# Shaping a minibinder against a Streptomyces endonuclease VII domain protein

A tryptophan sits in a loop at this binding site, amid a surface rich in arginine. The target is an endonuclease VII domain-containing protein from Streptomyces, possibly just one domain of it, and the binder had 81 residues in four helices. All structures and binding effects here were computed, and none was measured in an experiment.

Target sequence: MQEALIPELTKRCGNPECGAELTGGSRTLYCSVPCRTRAGHIRRREEASKLTRKVCPGCQEDKPIDQYTNPWVHYCRLCANARERARYVAKGGSDYAYAQSLKYNYGLTMEEYLTRVEEQSGRCAVCGEESDRRLHVDHNHRTGAVRDLLCEWCNHAIGKARDDPARLRAMADYLERHSEAALPDQGNGPAA

Starting binder sequence: SPNFSKAEQEAIDEIAEQIMDVLPDVPDQDEQIEKAKELLKKLGTPEMRQQAKELVLSLVDDDEVDNTRNILDEAIEEANQ

Each round made substitutions in the incumbent, the best design so far, and was compared with it. Substituted residues always belong to the binder, and their contact partners to the target.

## Round 1: D13V and D63Y

Asp13, in the binder's first helix, rested against the target's Val33 and Pro34, while Asp63, in the fourth, formed a salt bridge with Arg45. Replacing both was strongly disfavored by the calculation. No reliable binding arrangement emerged, so the loss could not be traced to either position.

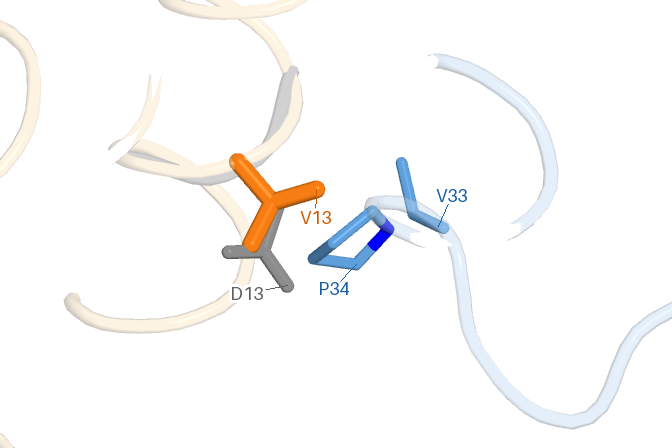
D13V laid onto the earlier design's pose near Val33 and Pro34, with the old side chain gray, the new one orange and target residues blue. Throughout, dashed lines are the polar contacts of just the one model drawn; the discussion ignores those that don't recur across predictions.

## Round 2: D61G and E74K

The binder's loop residue Asp61 paired with both Arg38 and Arg45, whereas Glu74 had no lasting partner. This variant was far less likely to bind, by the model, and could not be placed with confidence. Both substitutions made the binder less negative, plausibly a poor match for so many arginines.

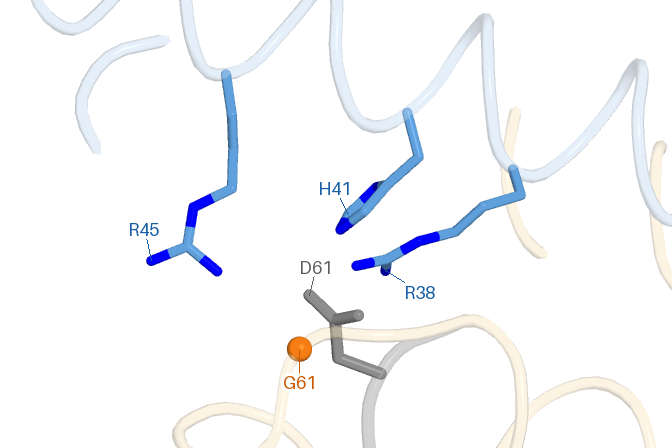
D61G with target residues Arg38, His41 and Arg45.

## Round 3: D21N and V60L

Asp21, in the first helix, only grazed Arg44, and Val60, in a loop, lay just within reach of Arg38 and His41. The calculation favored the pair, and this design became the incumbent. Asn21 and Leu60 made equally marginal contacts, leaving the gain unexplained.

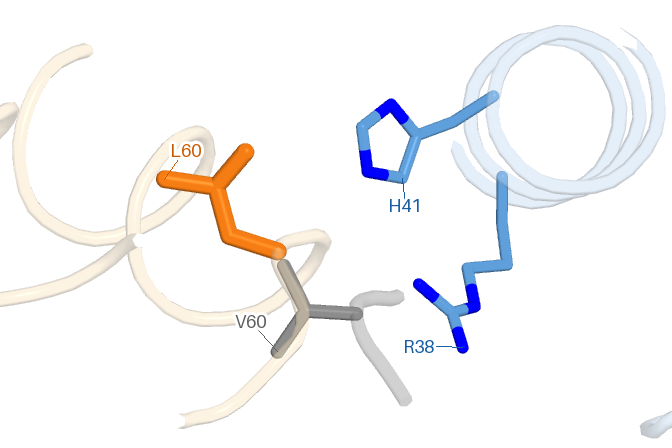
V60L with target residues Arg38 and His41.

## Round 4: E17Q and D63N

Glu17, in the first helix, lay against Val33 and Thr37 and formed a salt bridge with Arg36. Asp63 still paired with Arg45. With both acids turned into amides, the binder was predicted to bind more weakly.

Gln17 kept its packing and hydrogen-bonded to Arg36, but Asn63 merely brushed Asn70. An amide cannot offset an arginine's charge, so losing two ion pairs probably outweighed a new one between binder Glu77 and target Lys103.

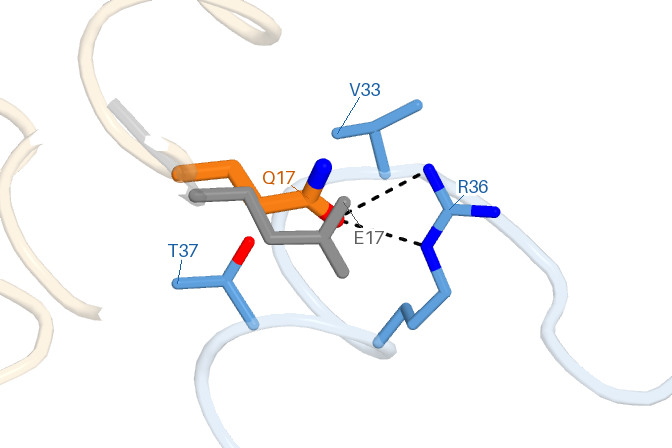
E17Q with target residues Val33, Arg36 and Thr37.

## Round 5: I15V, V26T and D73N

Ile15 and Asp73 had no persistent contact with the target, and the loop residue Val26 skimmed His74. Predicted binding was essentially unchanged, so the incumbent stayed. The replacements remained just as peripheral, and the reappearance of the Glu77 bridge to target Lys103 brought no evident benefit.

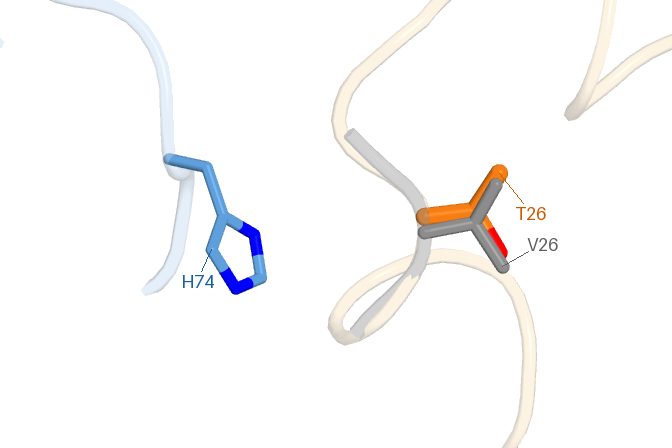
V26T with target residue His74.

## Round 6: D13G, M20R and D73N

Asp13 sat against Val33 and Pro34, Met20 lay further along the same helix on Thr37 and His41, and Asp73 had no regular partner. The calculation strongly disfavored the combination and found no dependable pose.

Since D73N had been tolerated in round 5, suspicion fell on the other two. Glycine can destabilize a helix, and Arg20 would bring positive charge toward an already positive surface.

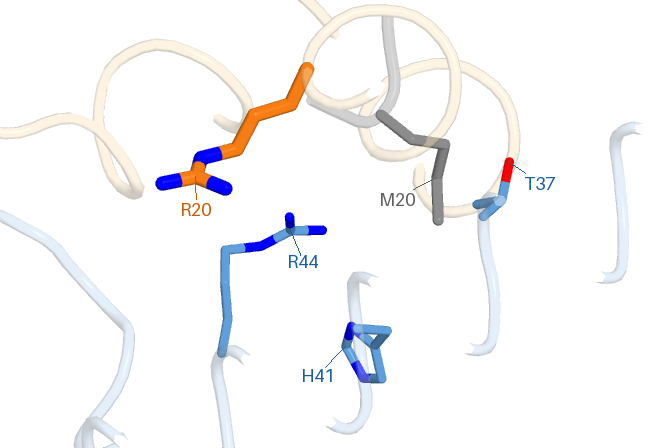
M20R with target residues Thr37, His41 and Arg44.

## Round 7: D13L and N21D

Asp13 contacted Val33 and Pro34, while Asn21, which lightly touched Arg44, was returned to its starting identity. The result was less likely to bind, by the model.

Leu13 kept both contacts and Asp21 gained a salt bridge to Arg44. Elsewhere, binder Met20 added a backbone hydrogen bond to Arg44 and Asp28 settled against Arg83. These contacts did not explain the decline, a reminder that a richer interface need not be a better one.

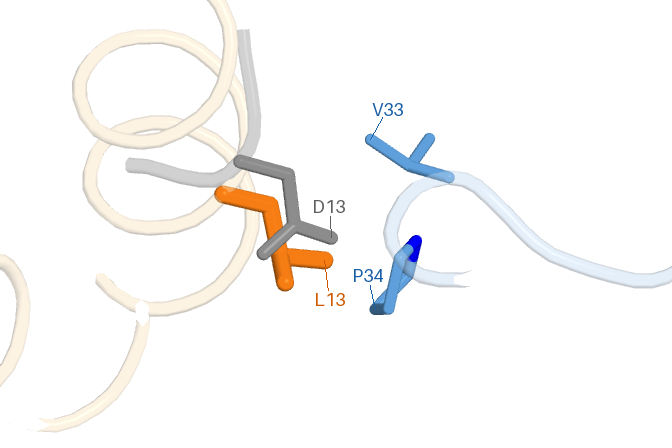
D13L with target residues Val33 and Pro34.

## Round 8: P24H, Q29K and N67F

Pro24, at the end of the first helix, leaned on Arg44 and made a backbone hydrogen bond to His74. Gln29, in the second helix, touched Arg87, and Asn67 had no stable contact. The triple variant was predicted to bind more tightly and took over as incumbent.

His24 kept the backbone bond while packing against and hydrogen-bonding to both His41 and Arg44. Lys29 paired with Glu84, despite lying near the like-charged Arg87, and Phe67 found no steady partner. Binder Glu74 and Glu77 also reached Tyr96 and Lys103, respectively. Any of the new interactions may have helped.

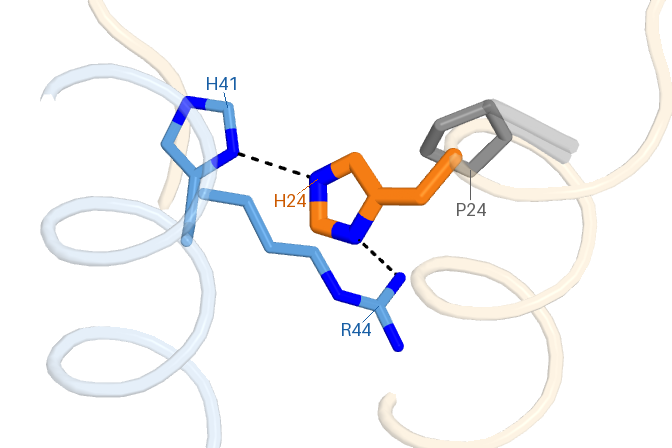
P24H with target residues His41 and Arg44.

## Round 9: D13F and D30S

Asp13 still met Val33 and Pro34, and Asp30, in the second helix, lay against Arg87 in a salt bridge. Much weaker binding was predicted, with no trustworthy pose. Phenylalanine may have been too bulky, or the missing charge opposite Arg87 may have mattered; this round could not separate the two.

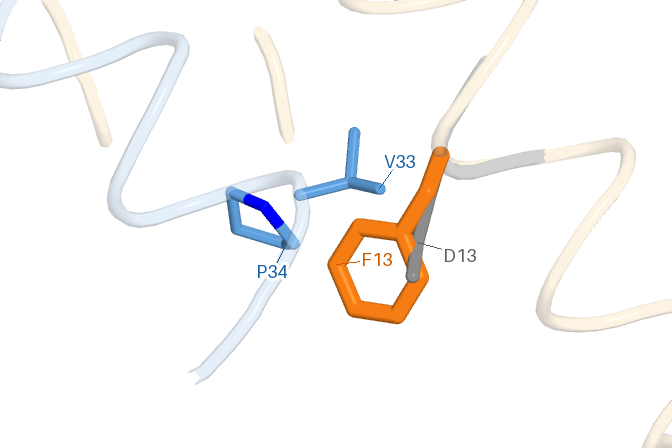
D13F laid onto the earlier design's pose, with target residues Val33 and Pro34.

## Round 10: H24W and L60S

His24 engaged His41 and Arg44 and made a backbone bond to His74, while Leu60 hovered at the edge of Arg38 and His41. This pair was favored by the calculation and was carried forward.

Trp24 gave up the side-chain hydrogen bonds but spread across His41, Arg44, Arg45, Ala48 and Trp72, keeping the backbone bond. A broad indole ring suits flat aromatic and arginine surfaces, which offered one possible explanation. Ser60 only grazed Arg38, but could have helped by altering its loop.

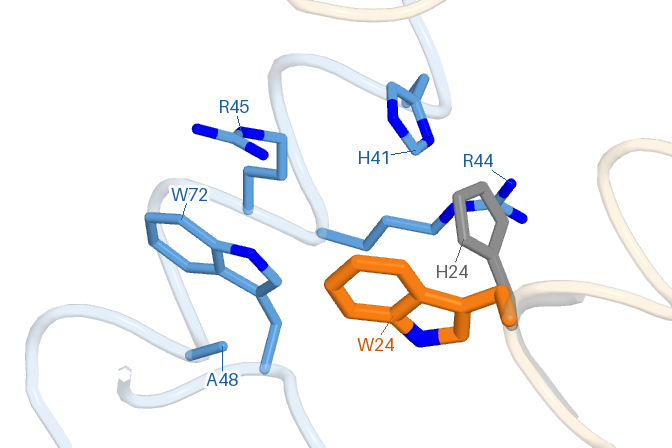
H24W with target residues His41, Arg44, Arg45, Ala48 and Trp72.

## Round 11: E10Q and W24H

Glu10, in the first helix, had no consistent partner, and Trp24 covered the patch from His41 to Trp72. The model saw little difference, and the incumbent was retained.

Gln10 brushed Val33. His24 touched and hydrogen-bonded to Arg44 and kept the backbone bond to His74, which binder Leu23 now also reached. That this smaller footprint sufficed argued against crediting tryptophan alone for round 10.

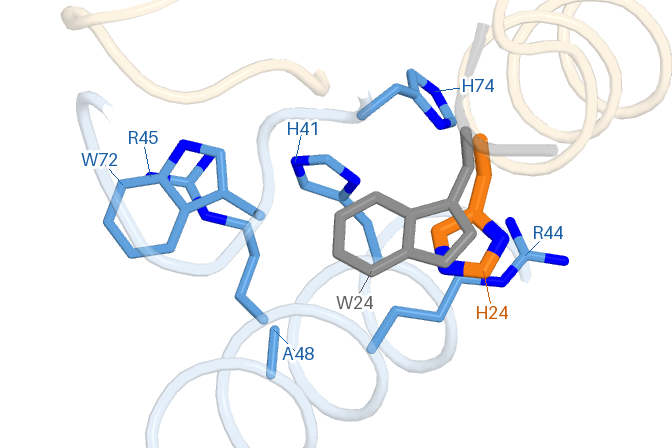
W24H with target residues His41, Arg44, Arg45, Ala48, Trp72 and His74.

## Round 12: W24Y and K29P

Trp24 occupied the same broad patch, and Lys29 lay against the like-charged Arg87. The variant was about as likely to bind, by the model, and was not adopted.

Tyr24 retained only the Arg44 packing and the His74 backbone bond, while Pro29 skimmed Tyr75 and Arg87. Position 24 apparently accepted several rings, although relief of repulsion at position 29 could have masked a loss.

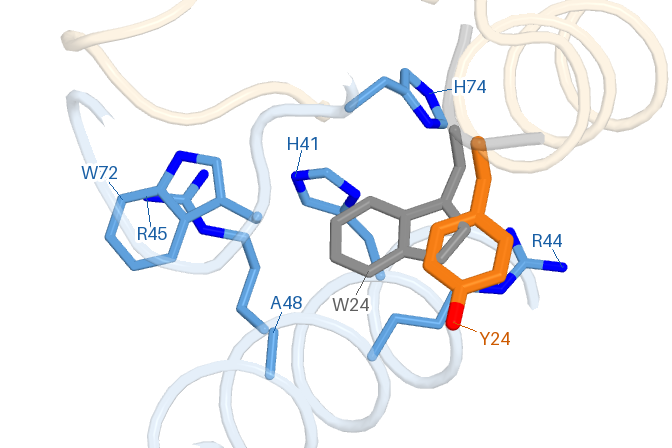
W24Y with target residues His41, Arg44, Arg45, Ala48, Trp72 and His74.

## Round 13: V26T and D28M

In the loop after the binder's first helix, Val26 grazed His74 and Asp28 formed a salt bridge with Arg83. Changing both was disfavored by the calculation.

Thr26 stayed marginal, Met28 lay against Tyr75 and Arg83, and binder Pro27 lost touch with Pro57. Because V26T had been tolerated in round 5, trading the ion pair for nonpolar contact was the likelier cause.

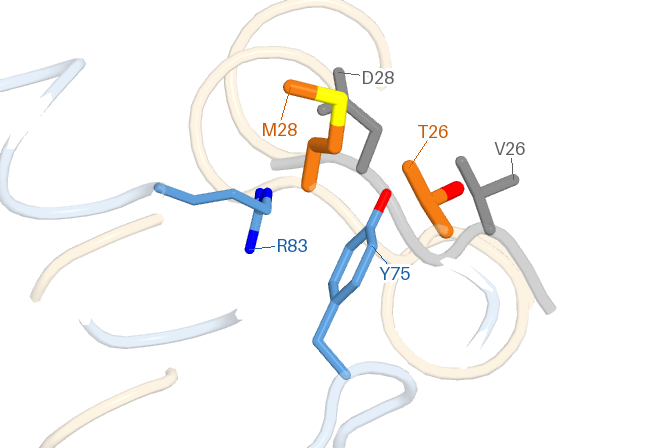
D28M and V26T with target residues Tyr75 and Arg83.

## Round 14: D13I and D63M

Asp13 rested on Val33 and Pro34, and Asp63 now touched Trp72 as well as pairing with Arg45. The model predicted weaker binding for this variant.

Ile13 and Met63 preserved the packing, but the salt bridge vanished, and binder Met20, Leu55 and Glu64 each lost a packing contact. The missing charge and a looser fit may both have contributed.

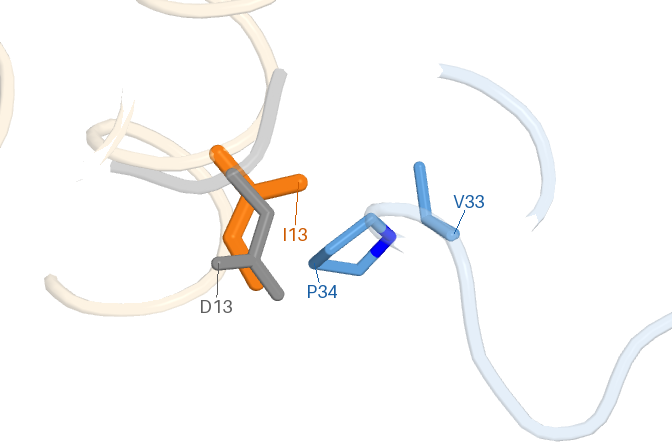
D13I with target residues Val33 and Pro34.

## Round 15: K29V and L59Y

Lys29 lay against Arg87. Leu59, in the third helix, covered Pro34 and Thr37 and made a backbone hydrogen bond to Arg38. The calculation had no real preference, so the incumbent remained.

Val29 touched Arg87 without the repulsion, and Tyr59 added packing on Arg38 to leucine's contacts. Losses elsewhere, including that of binder Leu55 on Pro34, may have offset these changes.

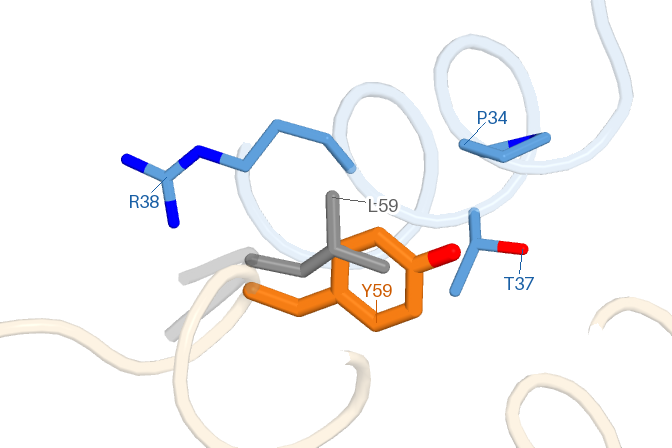
L59Y with target residues Pro34, Thr37 and Arg38.

## Round 16: L55A and L59I

These third-helix leucines both touched Pro34, with Leu59 also meeting Thr37 and, through a backbone bond, Arg38. Predicted binding held roughly level, and neither substitution was kept.

Ala55 fell out of contact, while Ile59 packed against Thr37 and Arg38 and retained the backbone bond. Covering Pro34 from this helix therefore seemed dispensable.

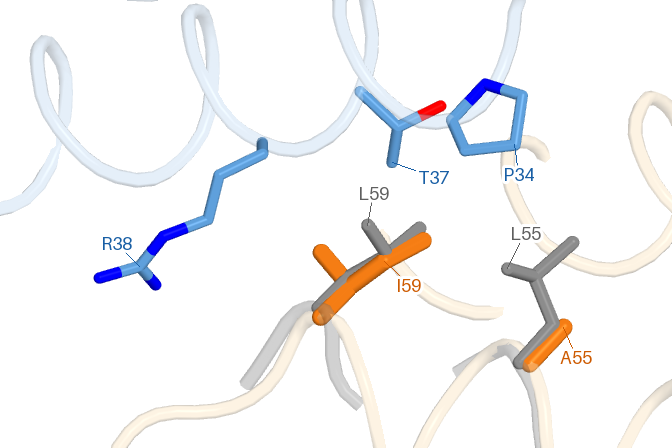
L59I and L55A with target residues Pro34, Thr37 and Arg38.

## Round 17: E17Y, W24E and E64D

Glu17 paired with Arg36 and hydrogen-bonded to Thr37, and Trp24 spanned its wide patch. Glu64, in the fourth helix, hydrogen-bonded to His41 and lay along Arg45 in a salt bridge. Together, the substitutions left the binder less likely to bind, by the model.

Tyr17 touched Arg36 and Thr37 without the polar bonds. Glu24 paired with Arg44 and hydrogen-bonded to His41 but covered less surface, and the shorter Asp64 kept only its salt bridge. The new ion pair apparently could not make up for the combined losses.

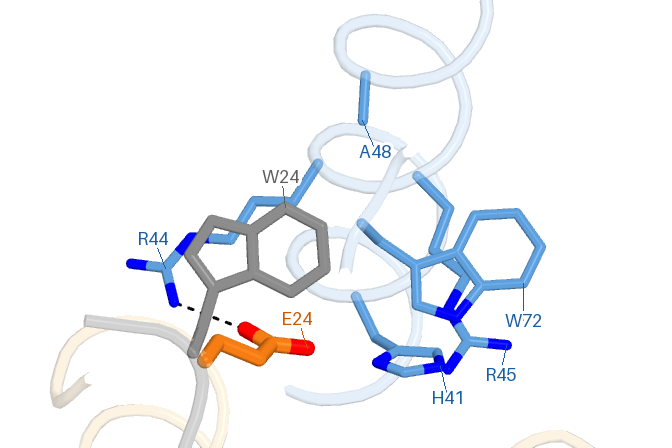
W24E with target residues His41, Arg44, Arg45, Ala48 and Trp72.

## The final design

The round 10 design was the best overall, differing from the start by D21N, P24W, Q29K, V60S and N67F. It was predicted to bind far more tightly than the starting binder, with a confidently modelled interface.

Final binder sequence: SPNFSKAEQEAIDEIAEQIMNVLWDVPDKDEQIEKAKELLKKLGTPEMRQQAKELVLSLSDDDEVDFTRNILDEAIEEANQ

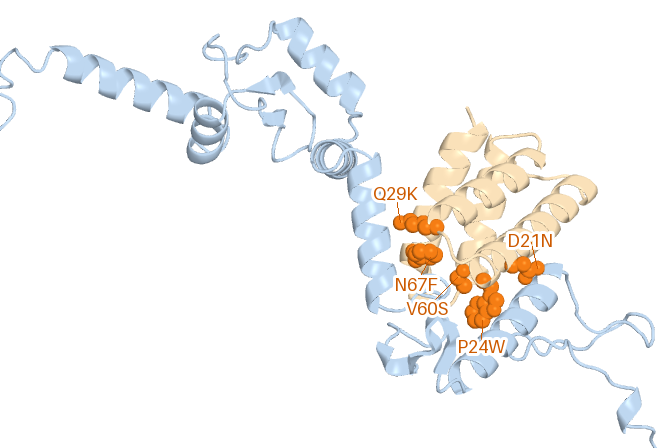
The whole final complex, with the target pale blue, the binder pale orange and side chains that differ from the start as orange spheres.

## What this target wants

The predictions favor acidic side chains facing the target's arginines: Glu14 and Glu17 at Arg36, Asp61 at Arg38 and Arg45, Asp63 and Glu64 at Arg45, Asp28 at Arg83, and Asp30 and Glu74 at Arg87. Every variant that neutralized position 17, 28, 30, 61 or 63 lost ground, although always alongside other substitutions. Extra acid did not guarantee a gain, as the variants restoring Asp21 or introducing Glu24 showed.

Between these charges, the predictions favor a ring at position 24 against Arg44, with a backbone bond to His74. Tryptophan covered the most surface, but designs with histidine or tyrosine fared similarly. They also support keeping Met20 over Thr37 and His41, and a hydrophobic or aromatic residue at position 59 beside Thr37. Positions 26, 29 and 55 appeared forgiving.

Finally, the predictions favor leaving Asp13 alone despite its nonpolar neighbors on the target, since every variant with glycine or a hydrophobic residue there did worse, though none tested it in isolation. The broadest caution from the model is against trading the binder's arginine-facing acids for neutral or greasy side chains.